# Substitutions in a nanobody against a DUF1653 domain-containing protein

The target is a DUF1653 domain-containing protein from unclassified Ounavirinae, possibly a single domain of it, and the binder is a 126-residue nanobody. All structures and binding effects here are computed, not measured.

Target sequence: MVQFSSKLPKYLCYKPRQGLYEVLSWCNIKVESTDEWVRGLVYRSNETGEVYSRPLTAFTENFEVFYS

Starting design: QVQLQESGGGLVQAGGSLRLSCAASGNILYIYLMGWYRQAPGKERELVASIISDGSTAYADSVKGRFTISRDNAKNTVYLQMNSLKPEDTAVYYCAALVPYYDSSSGRYVTKGLYWGQGTQVTVSS

Predicted complex (target, then binder):
Amino acid sequence: MVQFSSKLPKYLCYKPRQGLYEVLSWCNIKVESTDEWVRGLVYRSNETGEVYSRPLTAFTENFEVFYS
Amino acid sequence: QVQLQESGGGLVQAGGSLRLSCAASGNILYIYLMGWYRQAPGKERELVASIISDGSTAYADSVKGRFTISRDNAKNTVYLQMNSLKPEDTAVYYCAALVPYYDSSSGRYVTKGLYWGQGTQVTVSS
Repeated sequence: MVQFSSKLPKYLCYKPRQGLYEVLSWCNIKVESTDEWVRGLVYRSNETGEVYSRPLTAFTENFEVFYS
Repeated sequence: QVQLQESGGGLVQAGGSLRLSCAASGNILYIYLMGWYRQAPGKERELVASIISDGSTAYADSVKGRFTISRDNAKNTVYLQMNSLKPEDTAVYYCAALVPYYDSSSGRYVTKGLYWGQGTQVTVSS
């Protein structure tokens, strides 16, 4: 699993497809199965412009993280 | 800072070939990713091909088997060999580079930025 600092990342690279993403913000995501809020990232594809979110704990080692 | 200089675009008949080049210059110690995106009028930009620092590559499905990305580390230059060109390949092709450093004091990659070339037009006539 990728470890995150308290500083917001700037970019992510999903290595298998070499997808680049710009990180937009932190977010809170409600996990329906546990009724808990977990911290995540909001990020945008550099290719399509589509915006995604994902819990911090769901980033595998397939992601490389870049800070400013 | 960092500049990307693209070359090799132009007009070519369907079935032909072109070779694009992108040279990175400036204060560069390390380039993590170099690659090519394209955008045709009225379409979304798409990743065409890229290569990361471990040498692995990625390609859009529409170009696999026809396009080859390669890198000359001594020149900080990436190439895109485009074979069997089709009218659907007509677009402006942009070079991109992600230039980070590893900051040993923080234990993290710190990025100078994501840099883009000016774009080079590729036109494939039928």

Numbering runs sequentially along each chain and follows no antibody scheme.

In the starting model, the binder's CDR3 lies against the target's strands. Its Leu98, Pro100, Tyr109 and Thr111 gather around target Phe66, joined by Tyr32 of CDR1, while Tyr109 and Thr111 also form main-chain hydrogen bonds with target Tyr67. CDR2 holds target Gln18 through hydrogen bonds from Ser50, Ile51 and Ser56, and the framework meets the target loop carrying Asn46 and Glu47.

Each mutant is built on and compared with the baseline, the best design up to that point.

## 1. Y32P+L33Y+T111S

With Y32P+L33Y+T111S in place, the binder is predicted to fall far short of the baseline. Beforehand, Tyr32 rests on target Cys13, Glu64 and Phe66, Leu33 on target Leu20, and Thr111 on target Lys10, Tyr11 and Phe66. The mutant cannot be placed reliably. Thinner packing around Phe66 is a plausible cause, but the three effects cannot be separated.

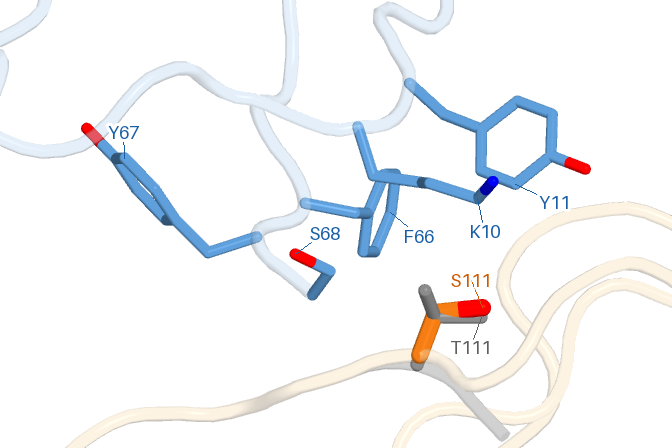
T111S, with the old side chain in gray, the new one in orange, and target residues including Lys10, Tyr11 and Phe66 in blue. Here and below, any dashes link polar atoms that lie close in one sampled model; the text goes by what most predictions agree on, which may be fewer bonds.

## 2. Y32V+S56N+V110W

The computed binding outcome for Y32V+S56N+V110W is a large loss against the baseline. The substitutions remove the Tyr32 ring, alter a hydrogen-bond partner of target Gln18, and add bulk where Val110 only grazes target Tyr67 and Ser68. No dependable complex emerges to show which matters most.

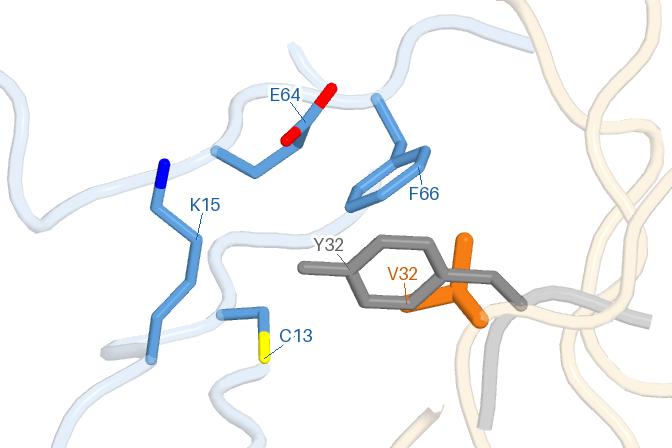
Y32V beside target Cys13, Lys15, Glu64 and Phe66.

## 3. Y109L

With Y109L, predicted binding goes up. Leucine keeps this CDR3 position's contact with target Phe66 and its main-chain bond to Tyr67, and adds packing against Glu64, although binder Thr111 loses contact with target Lys10. The smaller, branched side chain may fit this strand surface better than a flat ring. Y109L enters the baseline.

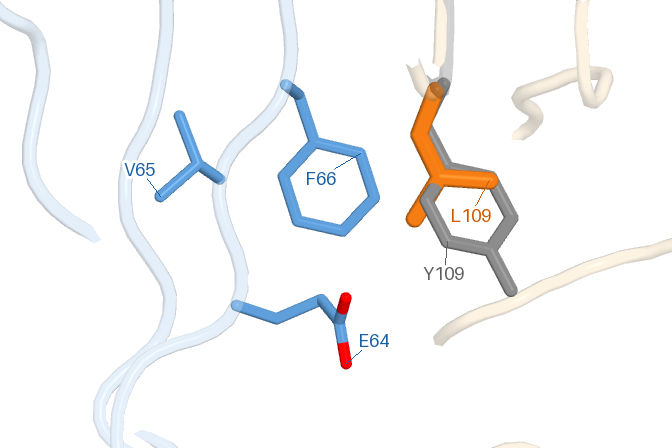
Y109L beside target Glu64, Val65 and Phe66.

## 4. R108H+T111V

Modelled affinity for R108H+T111V improves on the baseline. His108 stays against target Tyr67 but gives up arginine's packing and hydrogen bond with Ser5. Val111 keeps the contact with target Tyr11 and the main-chain bond to Tyr67, and reaches Phe66, which Thr111 does not in the current baseline. In the framework, Tyr37 picks up packing with target Glu47 and Arg45 loses one hydrogen bond to target Asn46.

Trading threonine's hydroxyl for a methyl plausibly suits the aromatic surroundings, though neither substitution is tested alone. Both carry forward.

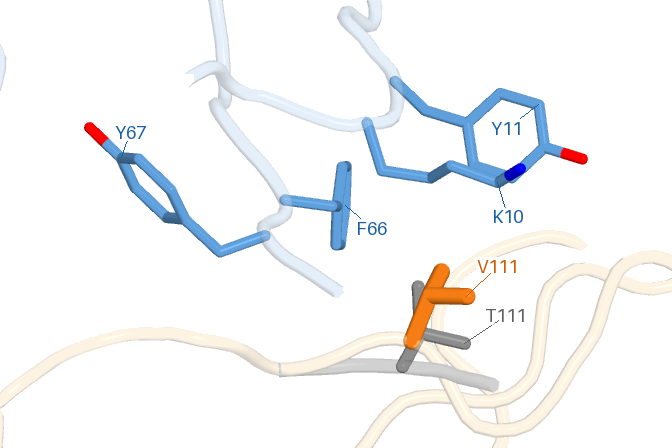
T111V among target Lys10, Tyr11, Phe66 and Tyr67.

## 5. I52S+P100V

For I52S+P100V, the prediction is essentially no change in affinity. In CDR2, Ile52 lies against target Lys15 and Gln18, whereas serine only brushes Gln18. Val100 touches target Phe66 as proline does, and binder Leu33 gains contact with Gln18. The substitutions could be individually harmless or could offset each other. The baseline stands.

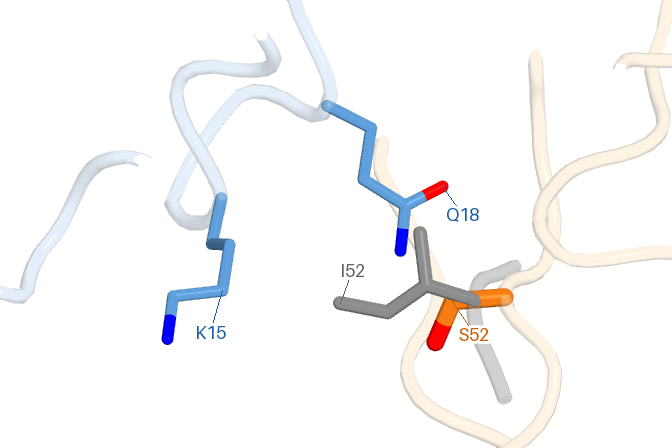
I52S near target Lys15 and Gln18.

## 6. L98F

Carrying L98F, the binder is expected to underperform the baseline by a wide margin. Phe98 contacts target Tyr11 and Phe66 just as leucine does, but binder Tyr37 loses its packing with target Glu47, and binder Arg45 its hydrogen bond to the Asn46 backbone. In this setting, the larger ring may shift the binder enough to loosen the framework's hold.

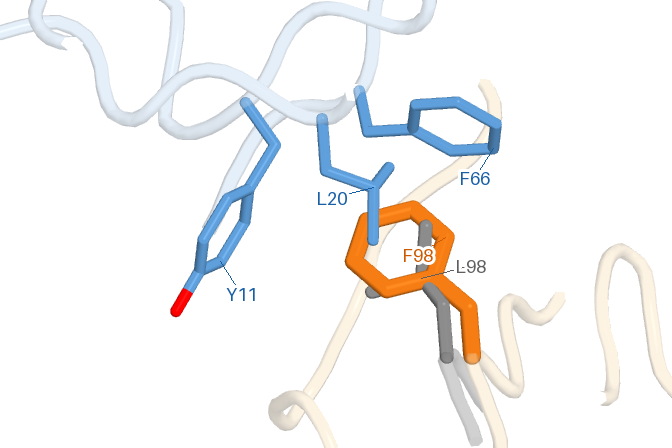
L98F among target Tyr11, Leu20 and Phe66.

## 7. S50P+I52T

Against the baseline, the predicted outcome for S50P+I52T is a heavy loss. Binder Ser50 hydrogen-bonds to target Gln18, and Ile52 packs beside it. Proline has no hydroxyl for that bond and may distort the strand, while threonine offers less nonpolar surface than isoleucine. The mutant's placement is too uncertain to confirm either idea.

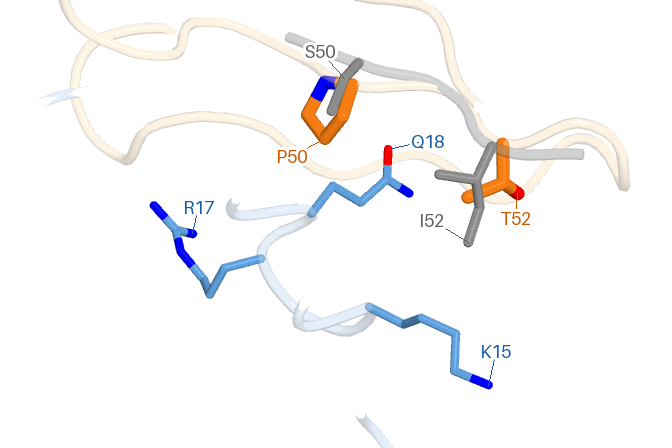
S50P+I52T overlaid on the baseline pose, with target Lys15, Arg17 and Gln18.

## 8. I51L+T57E

Computed binding stays about level with I51L+T57E. Binder position 51 bonds to target Gln18 through its backbone, which leucine preserves, and position 57 hardly reaches Gln18 as either threonine or glutamate. Neither side chain appears to contribute much directly, and neither substitution is kept.

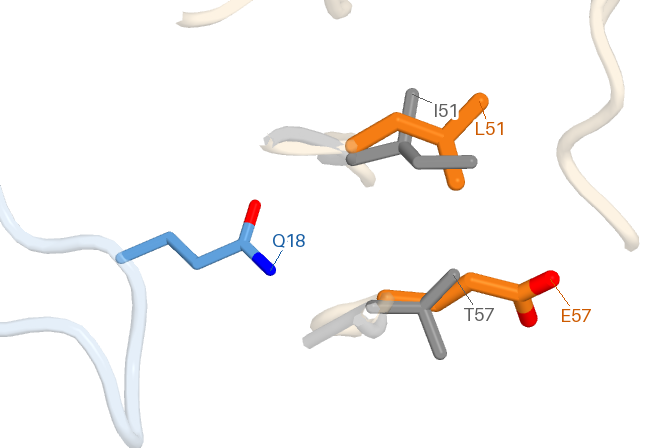
I51L+T57E around target Gln18.

## 9. T57A+L114Y

Predicted affinity for T57A+L114Y declines from the baseline. Position 57 remains peripheral. In CDR3, Leu114 spans target Tyr11 and Leu20, but tyrosine keeps only Leu20. The framework contacts from Tyr37 to target Glu47 and from Arg45 to the target's Asn46 backbone also disappear. The contacts point toward L114Y, though it is not isolated.

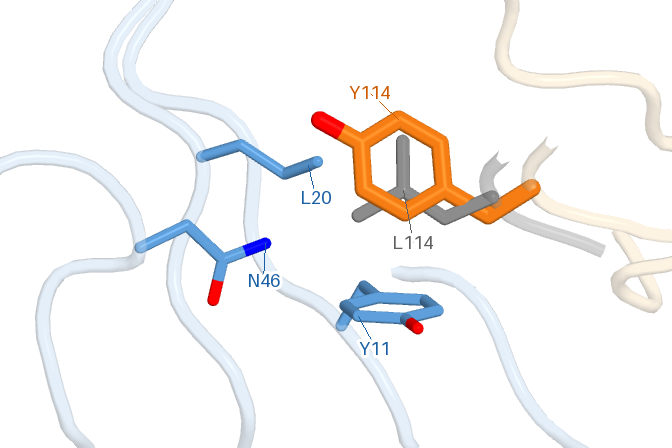
L114Y near target Tyr11, Leu20 and Asn46.

## 10. I52S

For I52S alone, the prediction is a large loss of affinity. The isoleucine that covers target Lys15 and Gln18 is gone, and the binder finds no convincing pose. Mutant 5 differs only by also carrying P100V and matches the baseline, so Val100 appears to compensate for Ser52. The contacts do not show how.

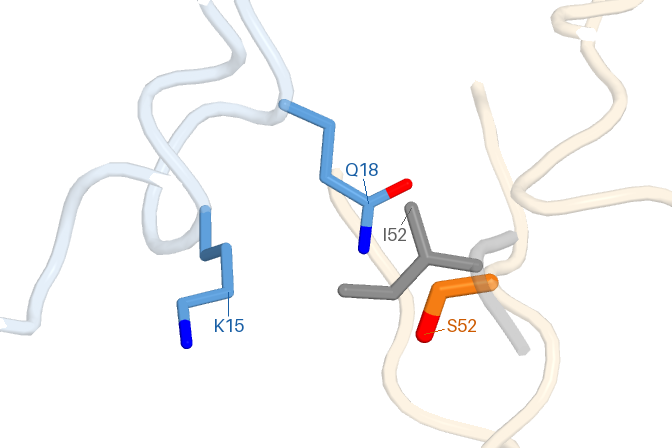
I52S overlaid on the baseline pose, with target Lys15 and Gln18.

## 11. Y32N+L109K+L114N

With Y32N+L109K+L114N, the modelled binder performs far below the baseline. Binder Tyr32 and Leu109 both lie on target Glu64 and Phe66, and Leu114 on target Tyr11 and Leu20. All three become polar or charged, and no reliable pose results. Lysine might pair with Glu64, but the loss of nonpolar packing probably outweighs any such benefit.

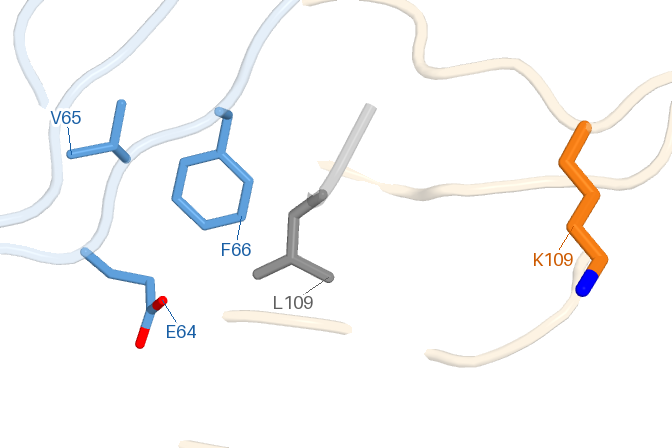
L109K overlaid on the baseline pose, with target Glu64, Val65 and Phe66.

## 12. I52S+L109R+V111S

The computed outcome for I52S+L109R+V111S is a steep loss relative to the baseline. Ser52 appears without Val100, while two nonpolar side chains that touch target Phe66 give way to a charged one and a small polar one. The complex is too uncertain to read. Since I52S alone is already damaging, this says little about the other two substitutions.

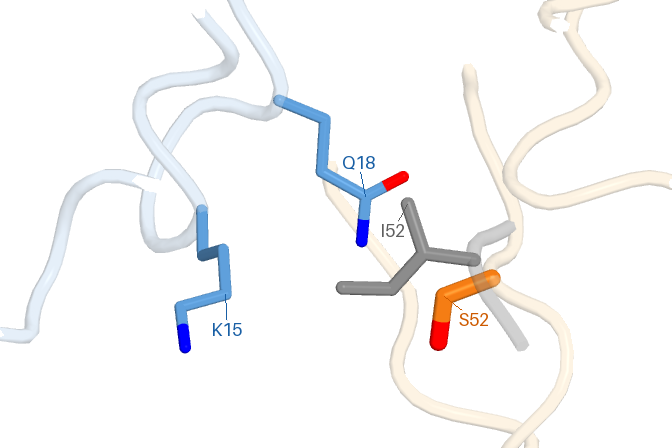
I52S superimposed on the baseline pose, beside target Lys15 and Gln18.

## 13. P100K

Predicted binding drops sharply with P100K. Binder Pro100 sits against target Phe66, and the lysine mutant has no well-defined placement. Valine is accommodated here in mutant 5, so the likelier problem is a long, charged side chain beside the aromatic ring, more than the loss of proline's rigidity.

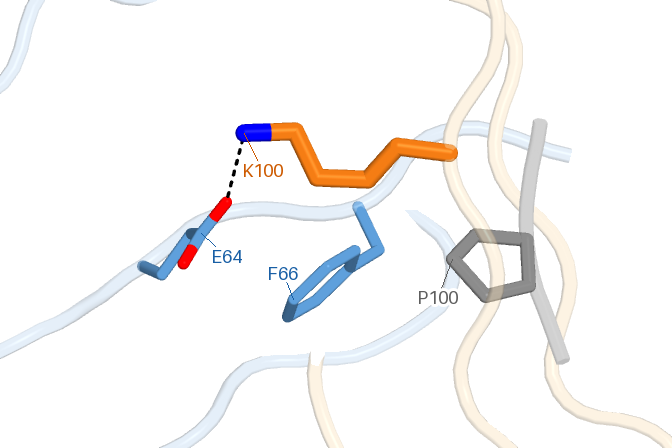
P100K near target Glu64 and Phe66.

## 14. I51P

Expected affinity for I51P falls far below the baseline. The backbone of binder Ile51 hydrogen-bonds to target Gln18, and with proline no trustworthy complex forms in the model. Leucine is tolerated here, which suggests a main-chain effect: proline lacks an amide hydrogen and restricts the shapes CDR2 can adopt.

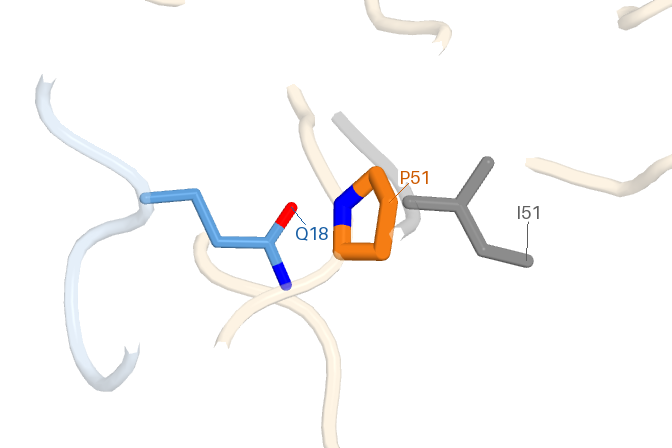
I51P overlaid on the baseline pose, with target Gln18.

## 15. A58N+H108G+L109Q

For A58N+H108G+L109Q, the calculation gives a major loss of affinity. In the baseline, Ala58 touches target Arg17 and Gln18, His108 target Tyr67, and Leu109 target Glu64 and Phe66. Glycine removes a side chain, and the two amides add polarity at packing sites. Any of these could contribute, and the binding mode is unresolved.

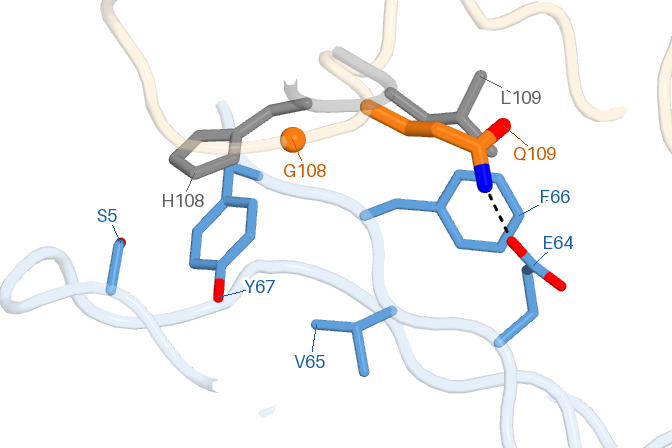
H108G+L109Q with target Ser5, Glu64, Val65, Phe66 and Tyr67.

## 16. L109M

With L109M in place, the binder is predicted to roughly match the baseline. Methionine retains the packing on target Phe66 and the main-chain bond to Tyr67, but not the Glu64 contact. That contact therefore seems dispensable, and an aliphatic side chain against Phe66 may be what counts. Leu109 stays.

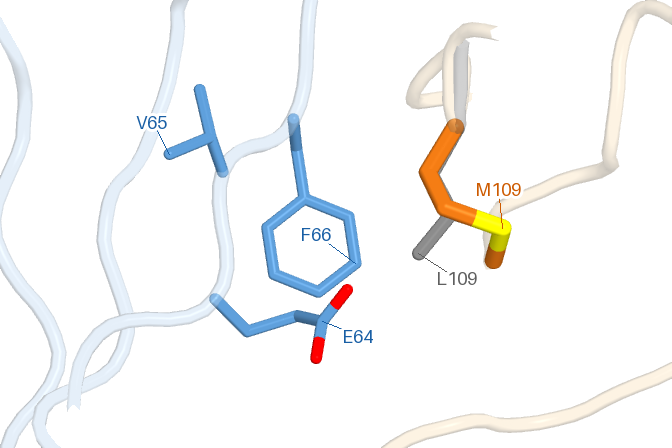
L109M beside target Glu64, Val65 and Phe66.

## 17. I52M+L98Q

Compared with the baseline, the modelled outcome for I52M+L98Q is a large loss. A flexible methionine replaces the branched side chain on target Lys15 and Gln18, and an amide replaces the leucine on target Tyr11 and Phe66. Burying a polar group by those rings could be costly, but without a credible pose or separate tests the cause stays open.

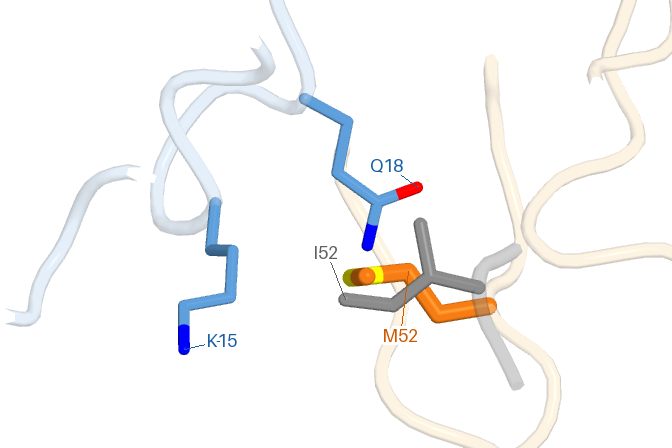
I52M overlaid on the baseline pose, with target Lys15 and Gln18.

## 18. I52S+L98F+P100V

With I52S+L98F+P100V, predicted binding rises. Phe98 keeps leucine's contacts with target Tyr11 and Phe66 and now reaches Leu20 as well. Val100 stays on target Phe66, while Ser52 leaves target Lys15 and only skims Gln18. Binder Leu33 gains packing with Gln18, and binder Tyr37 gains a hydrogen bond to target Asn46.

This mutant differs from mutant 5 only by L98F, so a substitution that is very harmful alone helps in this background. Ser52 and Val100 may let the binder settle in a way that accommodates the ring. All three are kept.

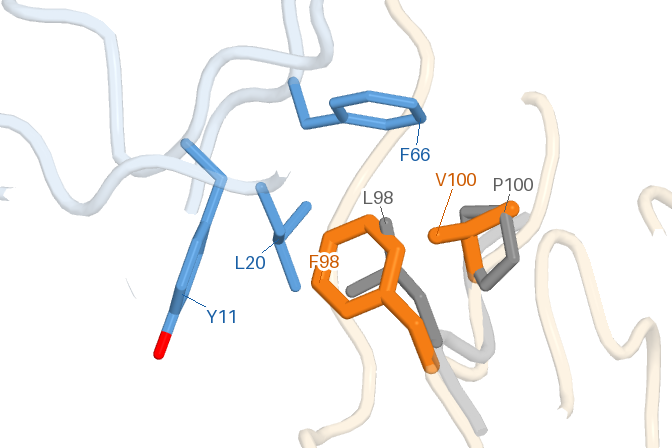
L98F+P100V among target Tyr11, Leu20 and Phe66.

## The resulting design

Mutant 18 is the best design overall. It carries I52S+L98F+P100V+R108H+Y109L+T111V, has a confidently modelled interface, and is predicted to bind far better than the starting design.

Final sequence: QVQLQESGGGLVQAGGSLRLSCAASGNILYIYLMGWYRQAPGKERELVASISSDGSTAYADSVKGRFTISRDNAKNTVYLQMNSLKPEDTAVYYCAAFVVYYDSSSGHLVVKGLYWGQGTQVTVSS

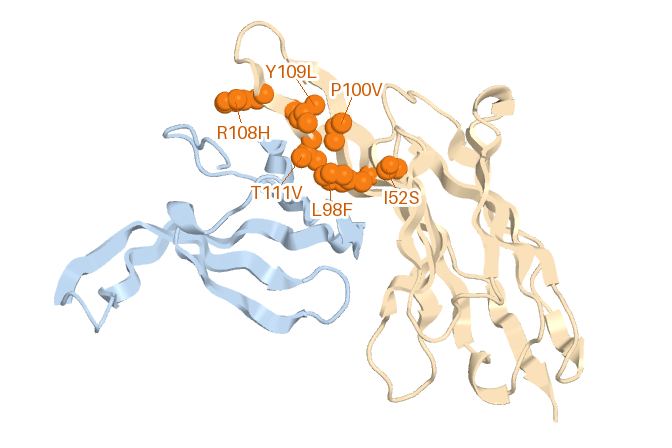
The whole final complex, with the target in pale blue, the binder in pale orange, and side chains that differ from the start as orange spheres.

## What this target wants from a binder

The predictions favor nonpolar cover over target Tyr11, Leu20 and Phe66. On the binder, that means leucine or methionine at 109 and, as tested together with His108, valine at 111, with both main-chain bonds to target Tyr67 intact. Tyr32 and Leu114 look worth keeping, although they are only ever replaced in combination. Every mutant that brings lysine, arginine, asparagine, glutamine or serine onto this patch is predicted to bind far worse.

Around target Gln18, the models favor preserving the hydrogen bonds from binder Ser50 and the backbone at 51 and 56, and avoiding proline at 50 or 51. Leu51 and Glu57 are tolerated together. Framework contacts from Tyr37 and Arg45 to target Asn46 and Glu47 also merit watching, since their joint loss accompanies weaker predicted binding.

Binder positions 52, 98 and 100 are best chosen as a set. The predictions accept Ile52 with Leu98 and Pro100, prefer Ser52 with Phe98 and Val100, and strongly disfavor introducing either Ser52 or Phe98 alone.